Biochemist: A tryptophan, the only one in the target, lies near the N-terminus in a mostly helical binding site. The protein is a DUSAM domain-containing protein from Myxococcaceae, and the binder is a nanobody.

Target sequence: MPDQRDWDAVSDLDRDLRNGTALEITEELRDLLRRTAVDVAIPAAEAERALQREADAATLTTEVARRIREGSRRLSRALTESTRRQEAGDMNGARQALRDAQAVEVVPLYVDIAQIQLESLDGD

Starting nanobody: QVQLVESGGGLVQAGGSLRLSCAASRSGFEFFIIGWYRQAPGKQRELVADISYSGSTNYADSVKGRFTIARDNAKNTAYLQMNSLKPEDTAVYYCNASLDRDTRGFLWGQGTQVTVSS

Here is the predicted structure of the unmutated complex.
């Protein structure tokens, strides 16, 4: 399970980068980006290469933050729509909303949550 | 069909305590961030406390040291222990489930009233 403190930290760093603050490449930053890259399915070797240069580390930070934010928003919309369809008796539509979100998702946590919700609908 | 149900609200004297519960009937509770929000009449809804799936907690400055959030994943329930209650804590308290702290929650409870008299 990803650590929420890690995801909050990388999202804050991305916000700082957009506001013009340069990354300080510390061992703490490297460890953070190693963990969070794996959390969002960026290969460890790719993350290690990005940590060699400030500009590449900034790009990695932005990509990690993007995957978290876009994945969270996509899955949240799908959960809301799936719930609405379920309450209206449209079980096939409720499943499809979740499948559509899952089909484009790369973040393992969000894939797993979508799958758990799909299995719950089948148990009904 | 309500998927988050708040309970434990009520009328209490200033200095008293209440324990709010948020019971979920939705699968995957262990992956959600559970938050408590409150809204007083004429005011915007504000975050009171949240707790992540990893147990990381966050508190509004106005409640730090007085309120404690906890979760019991085996029971699909989150709790807000509210001690040293003040009249300004009077509000409807809402439970919310979300996937990260920067996005709107995808599931809200109906709310439970907390009234603190002086």
């Amino acid at each position: 399970m990803p650590d929420q403190r890690d995801w909050d930290a990388v999202s804050d760093l991305d916000r700082d980068l957009r506001n013009g603050t340069a990354l300080e490449i510390t061992e703490e930053l490297r460890d953070l980006l190693r963990r969070t890259a794996v959390d969002v399915a960026i290969p460890a070797a790719e993350a290690e290469r990005a940590l060699q240069r400030e500009a590449d580390a900034a790009t990695l930070t932005t990509e990690v933050a993007r995957r978290i934010r876009e994945g969270s928003r996509r899955l949240s919309r799908a959960l809301t729509e799936s719930t609405r369809r379920q309450e209206a008796g449209d079980m096939n539509g409720a499943r499809q909303a979740l499948r559509d979100a899952q089909a484009v998702e790369v973040v393992p946590l969000y894939v797993d949550i979508a799958q758990i919700q799909l299995e719950s609908l089948d148990g009904d | 069909q309500v998927q988050l149900v708040e309970s434990g609200g009520g009328l209490v004297q200033a200095g008293g305590s209440l324990r709010l519960s948020c019971a979920a009937s939705r699968s995957g509770f262990e992956f959600f961030i559970i938050g408590w929000y409150r809204q007083a009449p004429g005011k915007q809804r504000e975050l009171v406390a949240d707790i992540s799936y990893s147990g990381s907690t966050n508190y509004a400055d106005s409640v730090k040291g007085r309120f404690t959030i906890a979760r019991d994943n085996a029971k699909n329930t989150a709790y807000l222990q509210m001690n040293s209650l003040k009249p300004e804590d009077t509000a409807v308290y809402y439970c919310n489930a979300s996937l990260d702290r920067d996005t709107r929650g995808f599931l809200w409870g109906q709310g439970t009233q907390v009234t603190v008299s002086s």

With each chain numbered sequentially, how do they meet?

Structural biologist: Every structure and binding effect here is computed, not measured. In CDR1, Arg26 and Ser27 hydrogen-bond to target Gln117, while Phe31 rests on the target's Met1, Leu109, Ile113 and Ile116. CDR2 covers the target's N-terminus. In CDR3, Leu99 and Phe106 meet target Leu75 and Leu79, and Arg101 and Asp102 form salt bridges with target Asp8 and Arg15, respectively.

Biochemist: Taking that nanobody as the current lead, what does Gly28→Ile + Ile33→Val do in CDR1?

Structural biologist: It is predicted to impair binding severely. Gly28 grazes target Ile116 and Gln117, whereas Ile28 finds no stable partner. Val33 settles against target Gln4, but Arg26 loses its hydrogen bond to Gln117. A branched residue may distort the loop where glycine fits, though either substitution could be responsible.

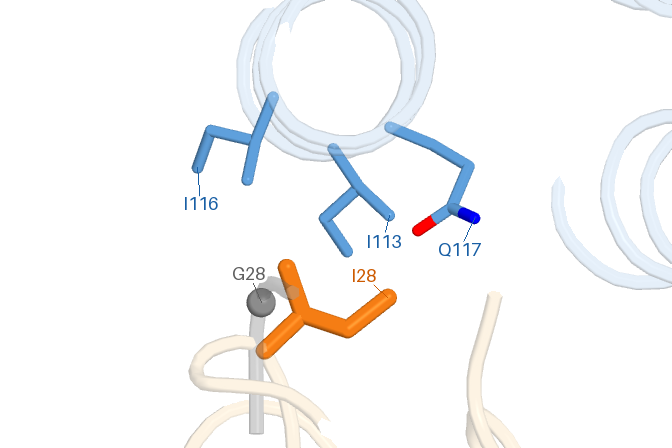
Gly28→Ile near target Ile113, Ile116 and Gln117, with the old side chain gray, the new one orange and target residues blue. Each close-up shows one of several predicted models, with close polar atoms joined by dashes; the text follows the consensus of the predictions, so the two can differ.

Biochemist: What about Asp100→Gly + Asp102→Gln in CDR3?

Structural biologist: This pair is predicted to improve binding and becomes the current lead. That is despite losing Asp100's hydrogen bond to target Ser72 and Asp102's salt bridge with target Arg15; Gln102 only brushes target Arg73. Leu99, however, now reaches target Leu79. A more flexible, less acidic loop may seat its hydrophobic residue better.

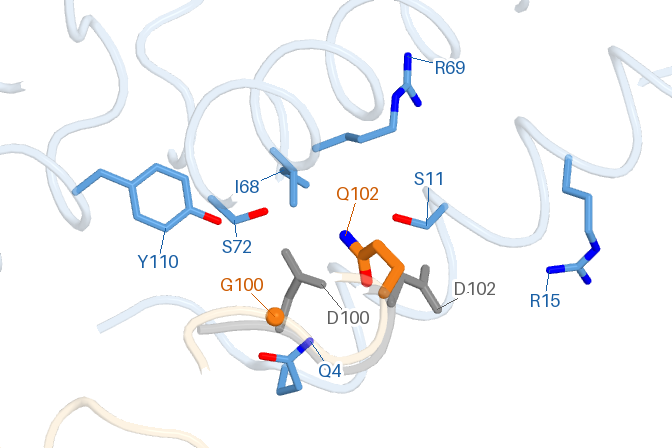
Asp100→Gly + Asp102→Gln, with target Ser11, Arg15, Arg69 and Ser72.

Biochemist: How does Gly28→His + Arg101→Leu compare with that lead?

Structural biologist: It is predicted to be strongly deleterious, and no reliable complex emerges. Leucine cannot replace Arg101's salt bridge with target Asp8, and histidine adds bulk beside target Ile116 and Gln117. Either could account for the loss.

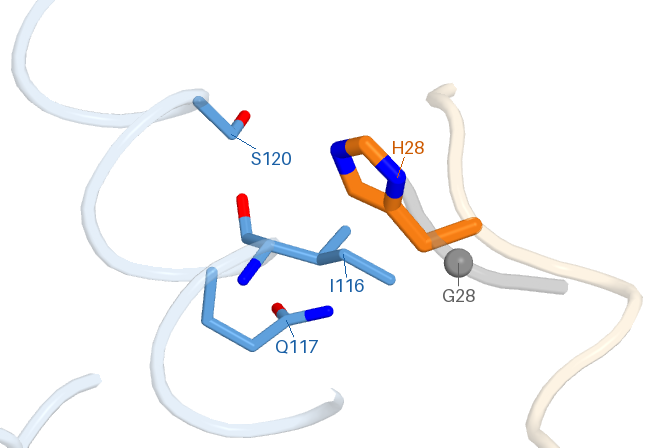
Gly28→His overlaid on the earlier pose, near target Ile116, Gln117 and Ser120.

Biochemist: And Phe32→Ser + Gln102→Asp?

Structural biologist: These are predicted to impair binding greatly, leaving the pose uncertain. Phe32 in CDR1 only skims target Ile113 and Gln117, so the contacts explain little. Its ring might support the loop itself, or the restored aspartate might be unwelcome beside Gly100.

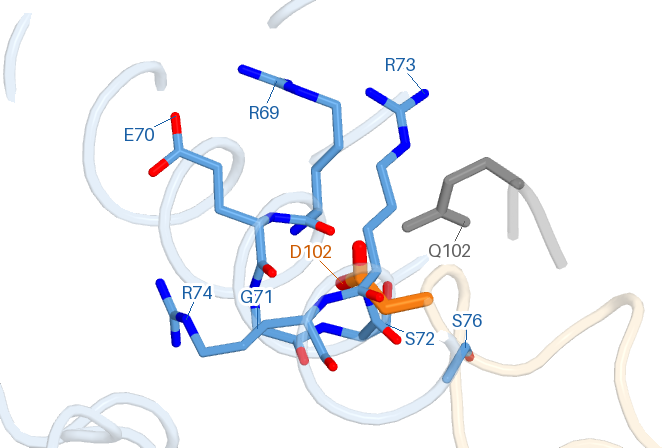
Gln102→Asp overlaid on the earlier pose, near target Arg69, Ser72 and Arg73.

Biochemist: What happens with Leu99→Tyr + Thr103→Ile, both in CDR3?

Structural biologist: The mutant is predicted to be highly deleterious, with no convincing binding mode. In the current lead, Leu99 nestles among target Leu75, Leu79 and Ile113, and Thr103 hydrogen-bonds to target Ser72. Tyrosine may be too large for that hydrophobic patch, while isoleucine adds bulk and removes a hydroxyl.

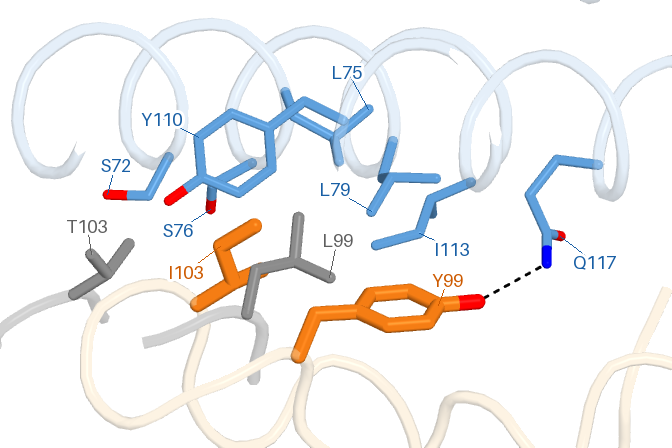
Leu99→Tyr + Thr103→Ile, with target Ser72, Leu75, Leu79 and Ile113.

Biochemist: And Leu99→Met alone?

Structural biologist: It is predicted to impair binding. Methionine touches the same target residues, and Phe106 picks up target Thr80, but Thr103's hydrogen bond to Ser72 disappears. Hydrophobicity alone seems insufficient at 99; a long, flexible chain may hold the loop less well than a compact one.

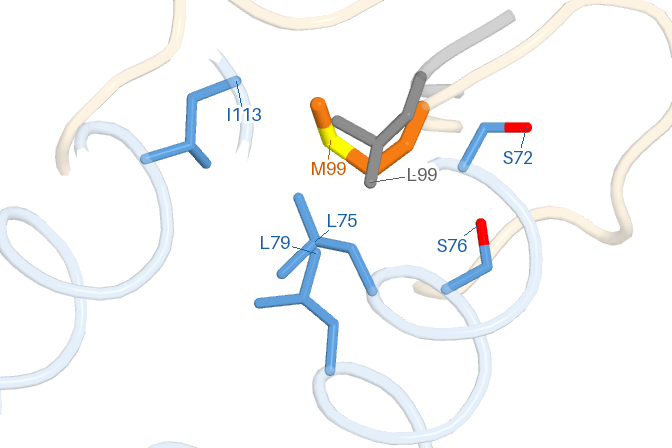
Leu99→Met among target Leu75, Leu79 and Ile113.

Biochemist: What does Thr103→Val do?

Structural biologist: It is predicted to be neutral, so the current lead stays. Valine has roughly threonine's shape and still lies against target Ser72 and Arg73, without the hydrogen bond. That suggests fit matters more here than the hydroxyl, and that losing this bond does not explain the methionine result.

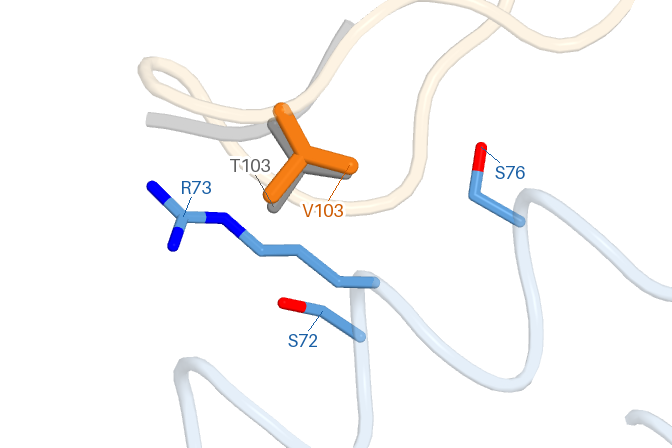
Thr103→Val beside target Ser72, Arg73 and Ser76.

Biochemist: In CDR1, what about Phe31→Leu?

Structural biologist: That substitution is predicted to be beneficial, and it joins the current lead. Leucine keeps contact with target Met1 and Ile113 while giving up Ile116, and Leu99 gains target Ser72. The smaller side chain may preserve the useful hydrophobic contact while letting the nanobody settle more comfortably.

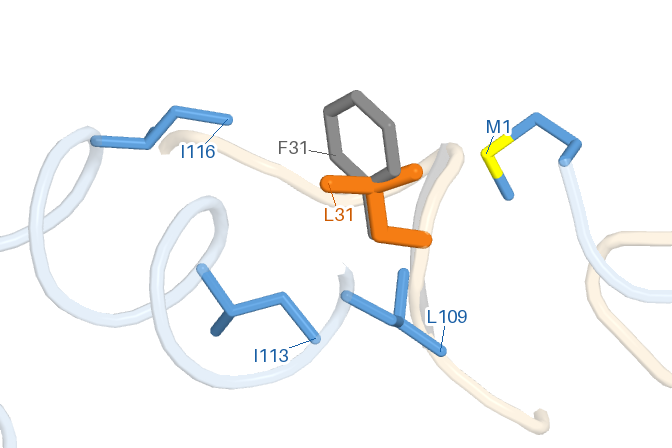
Phe31→Leu with target Met1, Leu109, Ile113 and Ile116.

Biochemist: And Ser27→Gly, in the same loop?

Structural biologist: It is predicted to impair binding sharply. The backbone still bonds to target Gln117, but serine's hydrogen bond to target Ser120 is gone, as is the one from Ser54 in CDR2 to the backbone of target Gln4. Serine probably both anchors and steadies CDR1.

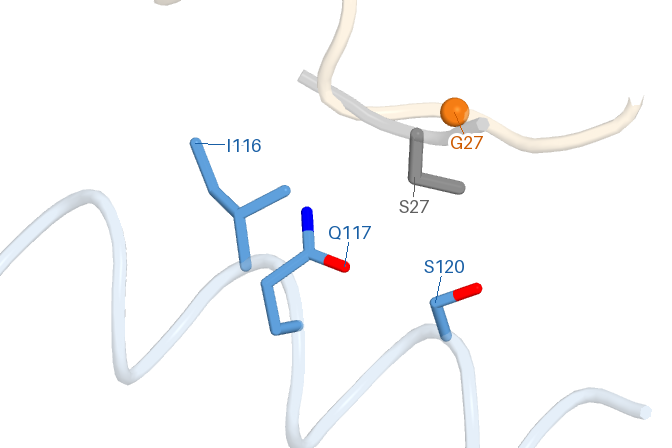
Ser27→Gly near target Ile116, Gln117 and Ser120.

Biochemist: How does Tyr53→Arg + Arg101→Gly fare?

Structural biologist: Together they are predicted to be very deleterious, and the pose shifts. Tyr53 in CDR2 lies across target Met1, Pro2, Gln4 and Leu109; arginine retains only Met1 and a bond to Pro2's backbone. Gly101 trades the salt bridge for backbone hydrogen bonds to target Asp8 and Ser11. Ser52 and Ser54 also release Gln4. New CDR1 contacts apparently cannot make up for these losses.

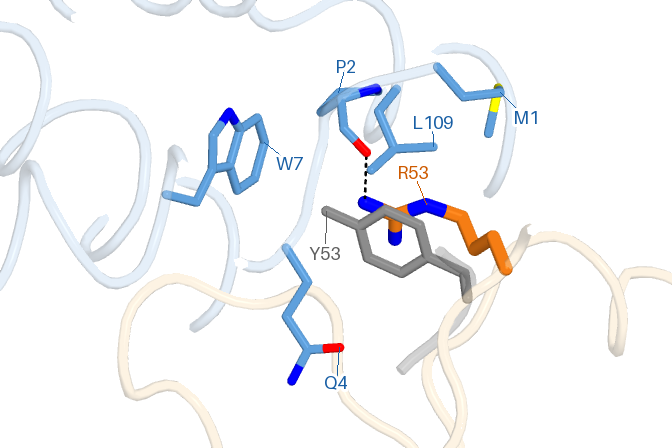
Tyr53→Arg with target Met1, Pro2, Gln4, Trp7 and Leu109.

Biochemist: What is the effect of Ser27→Ile + Thr103→Trp?

Structural biologist: The combination is predicted to impair binding drastically, and the nanobody has no dependable placement. Isoleucine cannot make Ser27's side-chain bond to target Ser120. Tryptophan, far larger than threonine, may also crowd the target helix around Ser72 and Arg73.

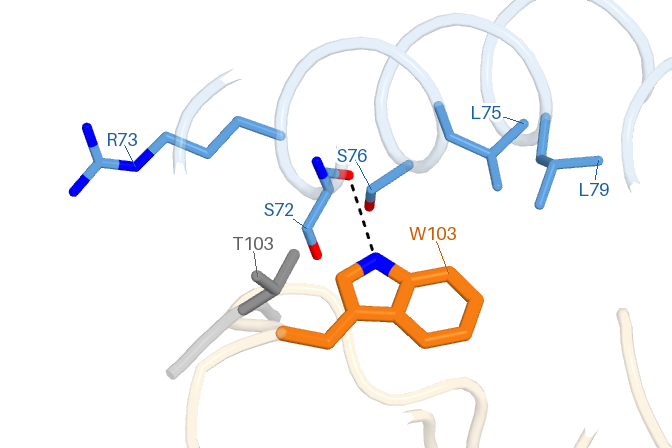
Thr103→Trp near target Ser72, Arg73 and Ser76.

Biochemist: What about Arg101→Lys?

Structural biologist: This is predicted to be strongly deleterious, with no credible pose, even though the charge is kept. Arginine's flat guanidinium group reaches farther than lysine's amine and can engage both oxygens of a carboxylate. The pairing with target Asp8 may depend on that geometry.

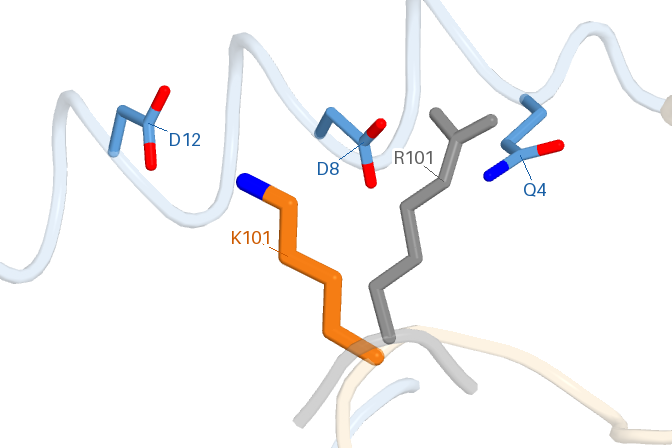
Arg101→Lys with target Gln4, Asp8 and Asp12.

Biochemist: And Gly28→Met + Thr103→Ser?

Structural biologist: They are predicted to impair binding badly. Met28 gains contact with target Ile116, but Arg26 and Ser27 lose their hydrogen bonds to target Gln117, and Ser27 its bond to Ser120. Ser103 still bonds to target Ser72 but no longer fits snugly against it or Arg73. Every mutant replacing Gly28 so far does poorly, though always alongside another substitution.

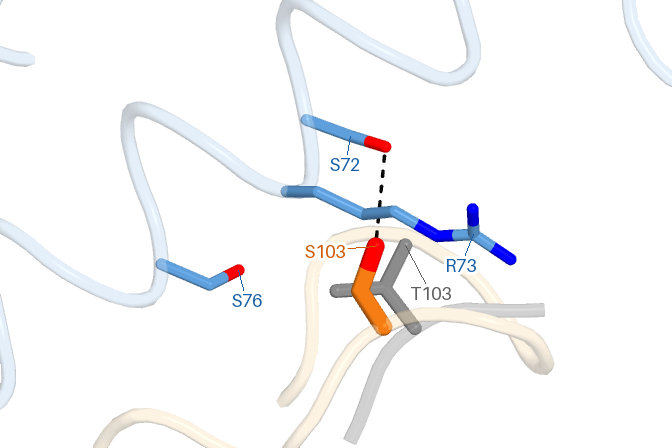
Thr103→Ser beside target Ser72, Arg73 and Ser76.

Biochemist: What if it is Ser56→Lys + Thr103→Ser?

Structural biologist: That mutant is predicted to be severely deleterious, and its orientation is unresolved. Ser56 in CDR2 sits against target Arg5, so lysine could bring like charges together. Serine at 103 also lacks threonine's methyl group, and the two effects cannot be separated.

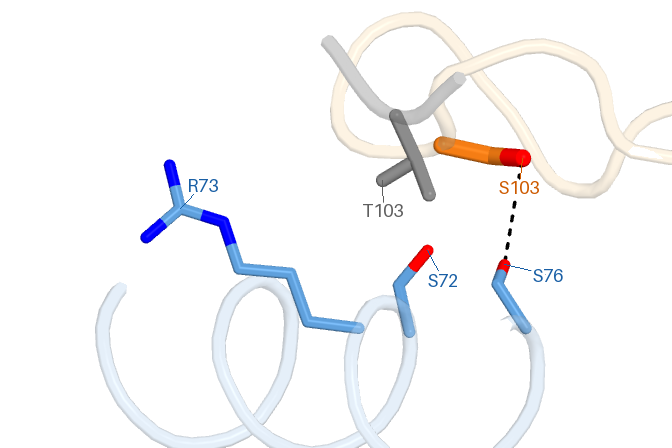
Thr103→Ser, with target Ser72, Arg73 and Ser76 drawn.

Biochemist: How about Leu31→Phe + Tyr53→Ser?

Structural biologist: The pair is predicted to impair binding greatly. Phe31 meets target Met1 and Leu109, but Ser53 merely grazes Gln4, leaving the surface that tyrosine covers. Ser54, Ser56 and Leu99 lose their contacts with target Gln4, Arg5 and Leu79, respectively. Phenylalanine is already the less favored choice at 31, and removing the ring at 53 probably compounds that.

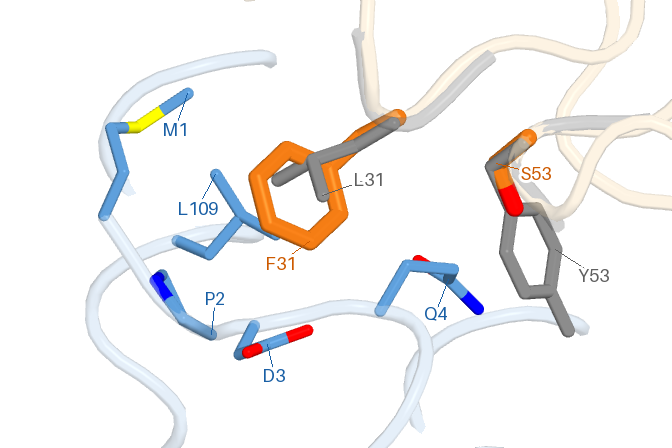
Leu31→Phe + Tyr53→Ser, the old binder overlaid on the new pose, near target Met1, Pro2, Gln4 and Leu109.

Biochemist: Back in CDR3, what does Leu99→Arg + Phe106→Tyr do?

Structural biologist: It is predicted to be highly deleterious, with no trustworthy complex. Arginine would place a charge among target Leu75, Leu79 and Ile113, where shedding its water is likely costly. Tyrosine adds a polar group to the ring resting on Leu79, which may contribute too.

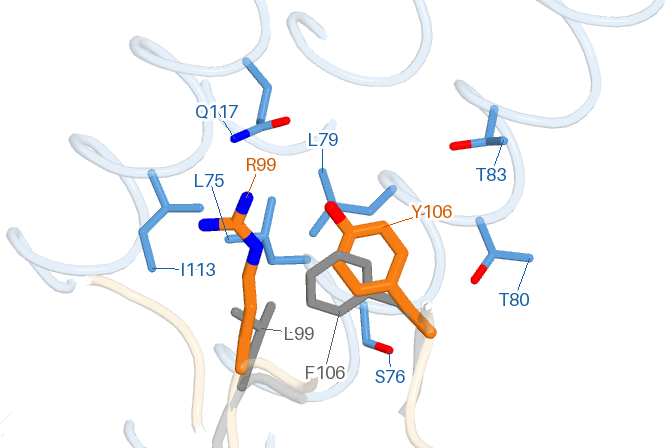
Leu99→Arg + Phe106→Tyr overlaid on the earlier pose, near target Leu75, Leu79, Thr83 and Ile113.

Biochemist: And Arg104→Ser?

Structural biologist: It is predicted to be neutral and is not carried forward. Both side chains make only glancing contact with target Ser76, so this CDR3 position appears to need neither arginine's length nor its charge.

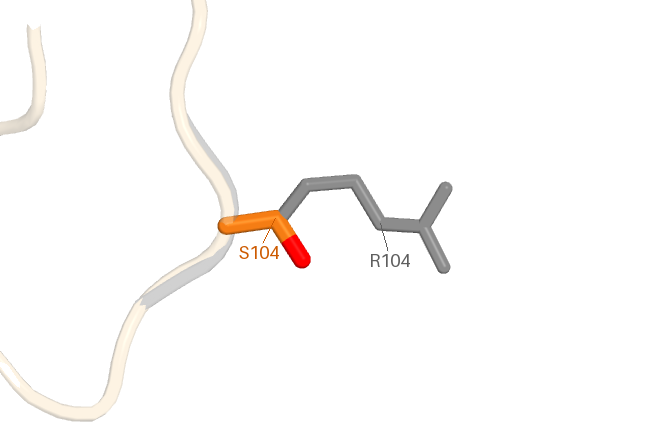
Arg104→Ser, with no target residue close enough to be drawn.

Biochemist: What about Leu99→Pro + Arg104→Glu?

Structural biologist: This mutant is predicted to improve binding and becomes the current lead. Pro99 keeps target Leu75, Ser76 and Leu79 while releasing Ser72 and Ile113, and Glu104 makes a backbone hydrogen bond with Ser76. Thr103 exchanges its bond to Ser72 for contact with Ser76, Arg101 leans on target Gln4, and Gln102 bonds to target Ser11. Proline may stiffen CDR3 in a suitable shape, but neither substitution can be credited alone.

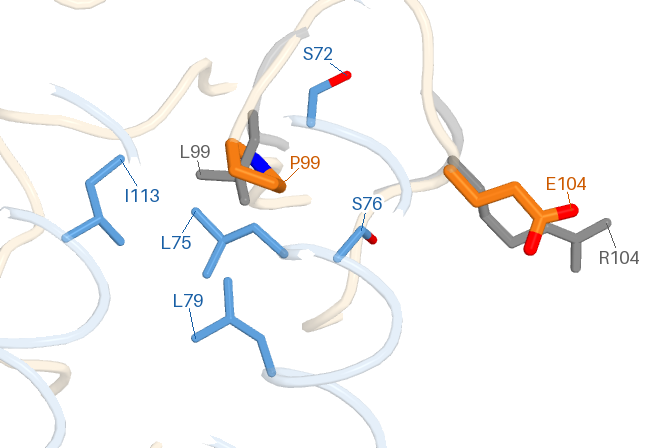
Leu99→Pro + Arg104→Glu, with target Ser72, Leu75, Ser76, Leu79 and Ile113.

Biochemist: Which design is best overall?

Structural biologist: That last one, carrying Phe31→Leu + Leu99→Pro + Asp100→Gly + Asp102→Gln + Arg104→Glu. It is predicted to bind far better than the starting nanobody, and its interface is modelled with confidence.

Final nanobody: QVQLVESGGGLVQAGGSLRLSCAASRSGFELFIIGWYRQAPGKQRELVADISYSGSTNYADSVKGRFTIARDNAKNTAYLQMNSLKPEDTAVYYCNASPGRQTEGFLWGQGTQVTVSS

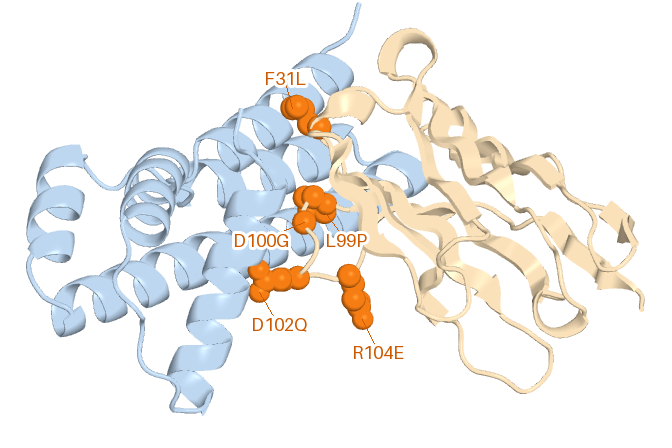
The final complex, with the target pale blue, the binder pale orange and side chains that differ from the start as orange spheres.

Biochemist: So what does this target want from a binder?

Structural biologist: The predictions favor support from all three loops. In CDR1, that means Arg26 and Ser27 hydrogen-bonding to the target helix carrying Gln117 and Ser120, probably glycine at 28, and leucine over phenylalanine at 31, against target Met1 and Ile113. In CDR2, they favor tyrosine at 53 over the target's Met1 and Pro2, with serines beside Gln4 and Arg5.

In CDR3, they favor arginine specifically at 101 for target Asp8, a compact nonpolar residue at 99 for target Leu75 and Leu79, and Phe106 alongside. Position 103 accepts a small branched residue, threonine or valine. Gly100 with Gln102, and Pro99 with Glu104, are favored as pairs.

The clearest things to avoid are lysine at 101, glycine at 27 and methionine at 99. Evidence from paired substitutions also argues, less firmly, against bulk at 28 or 103, a large or charged residue at 99, losing the ring at 32 or 53, and a positive charge facing target Arg5.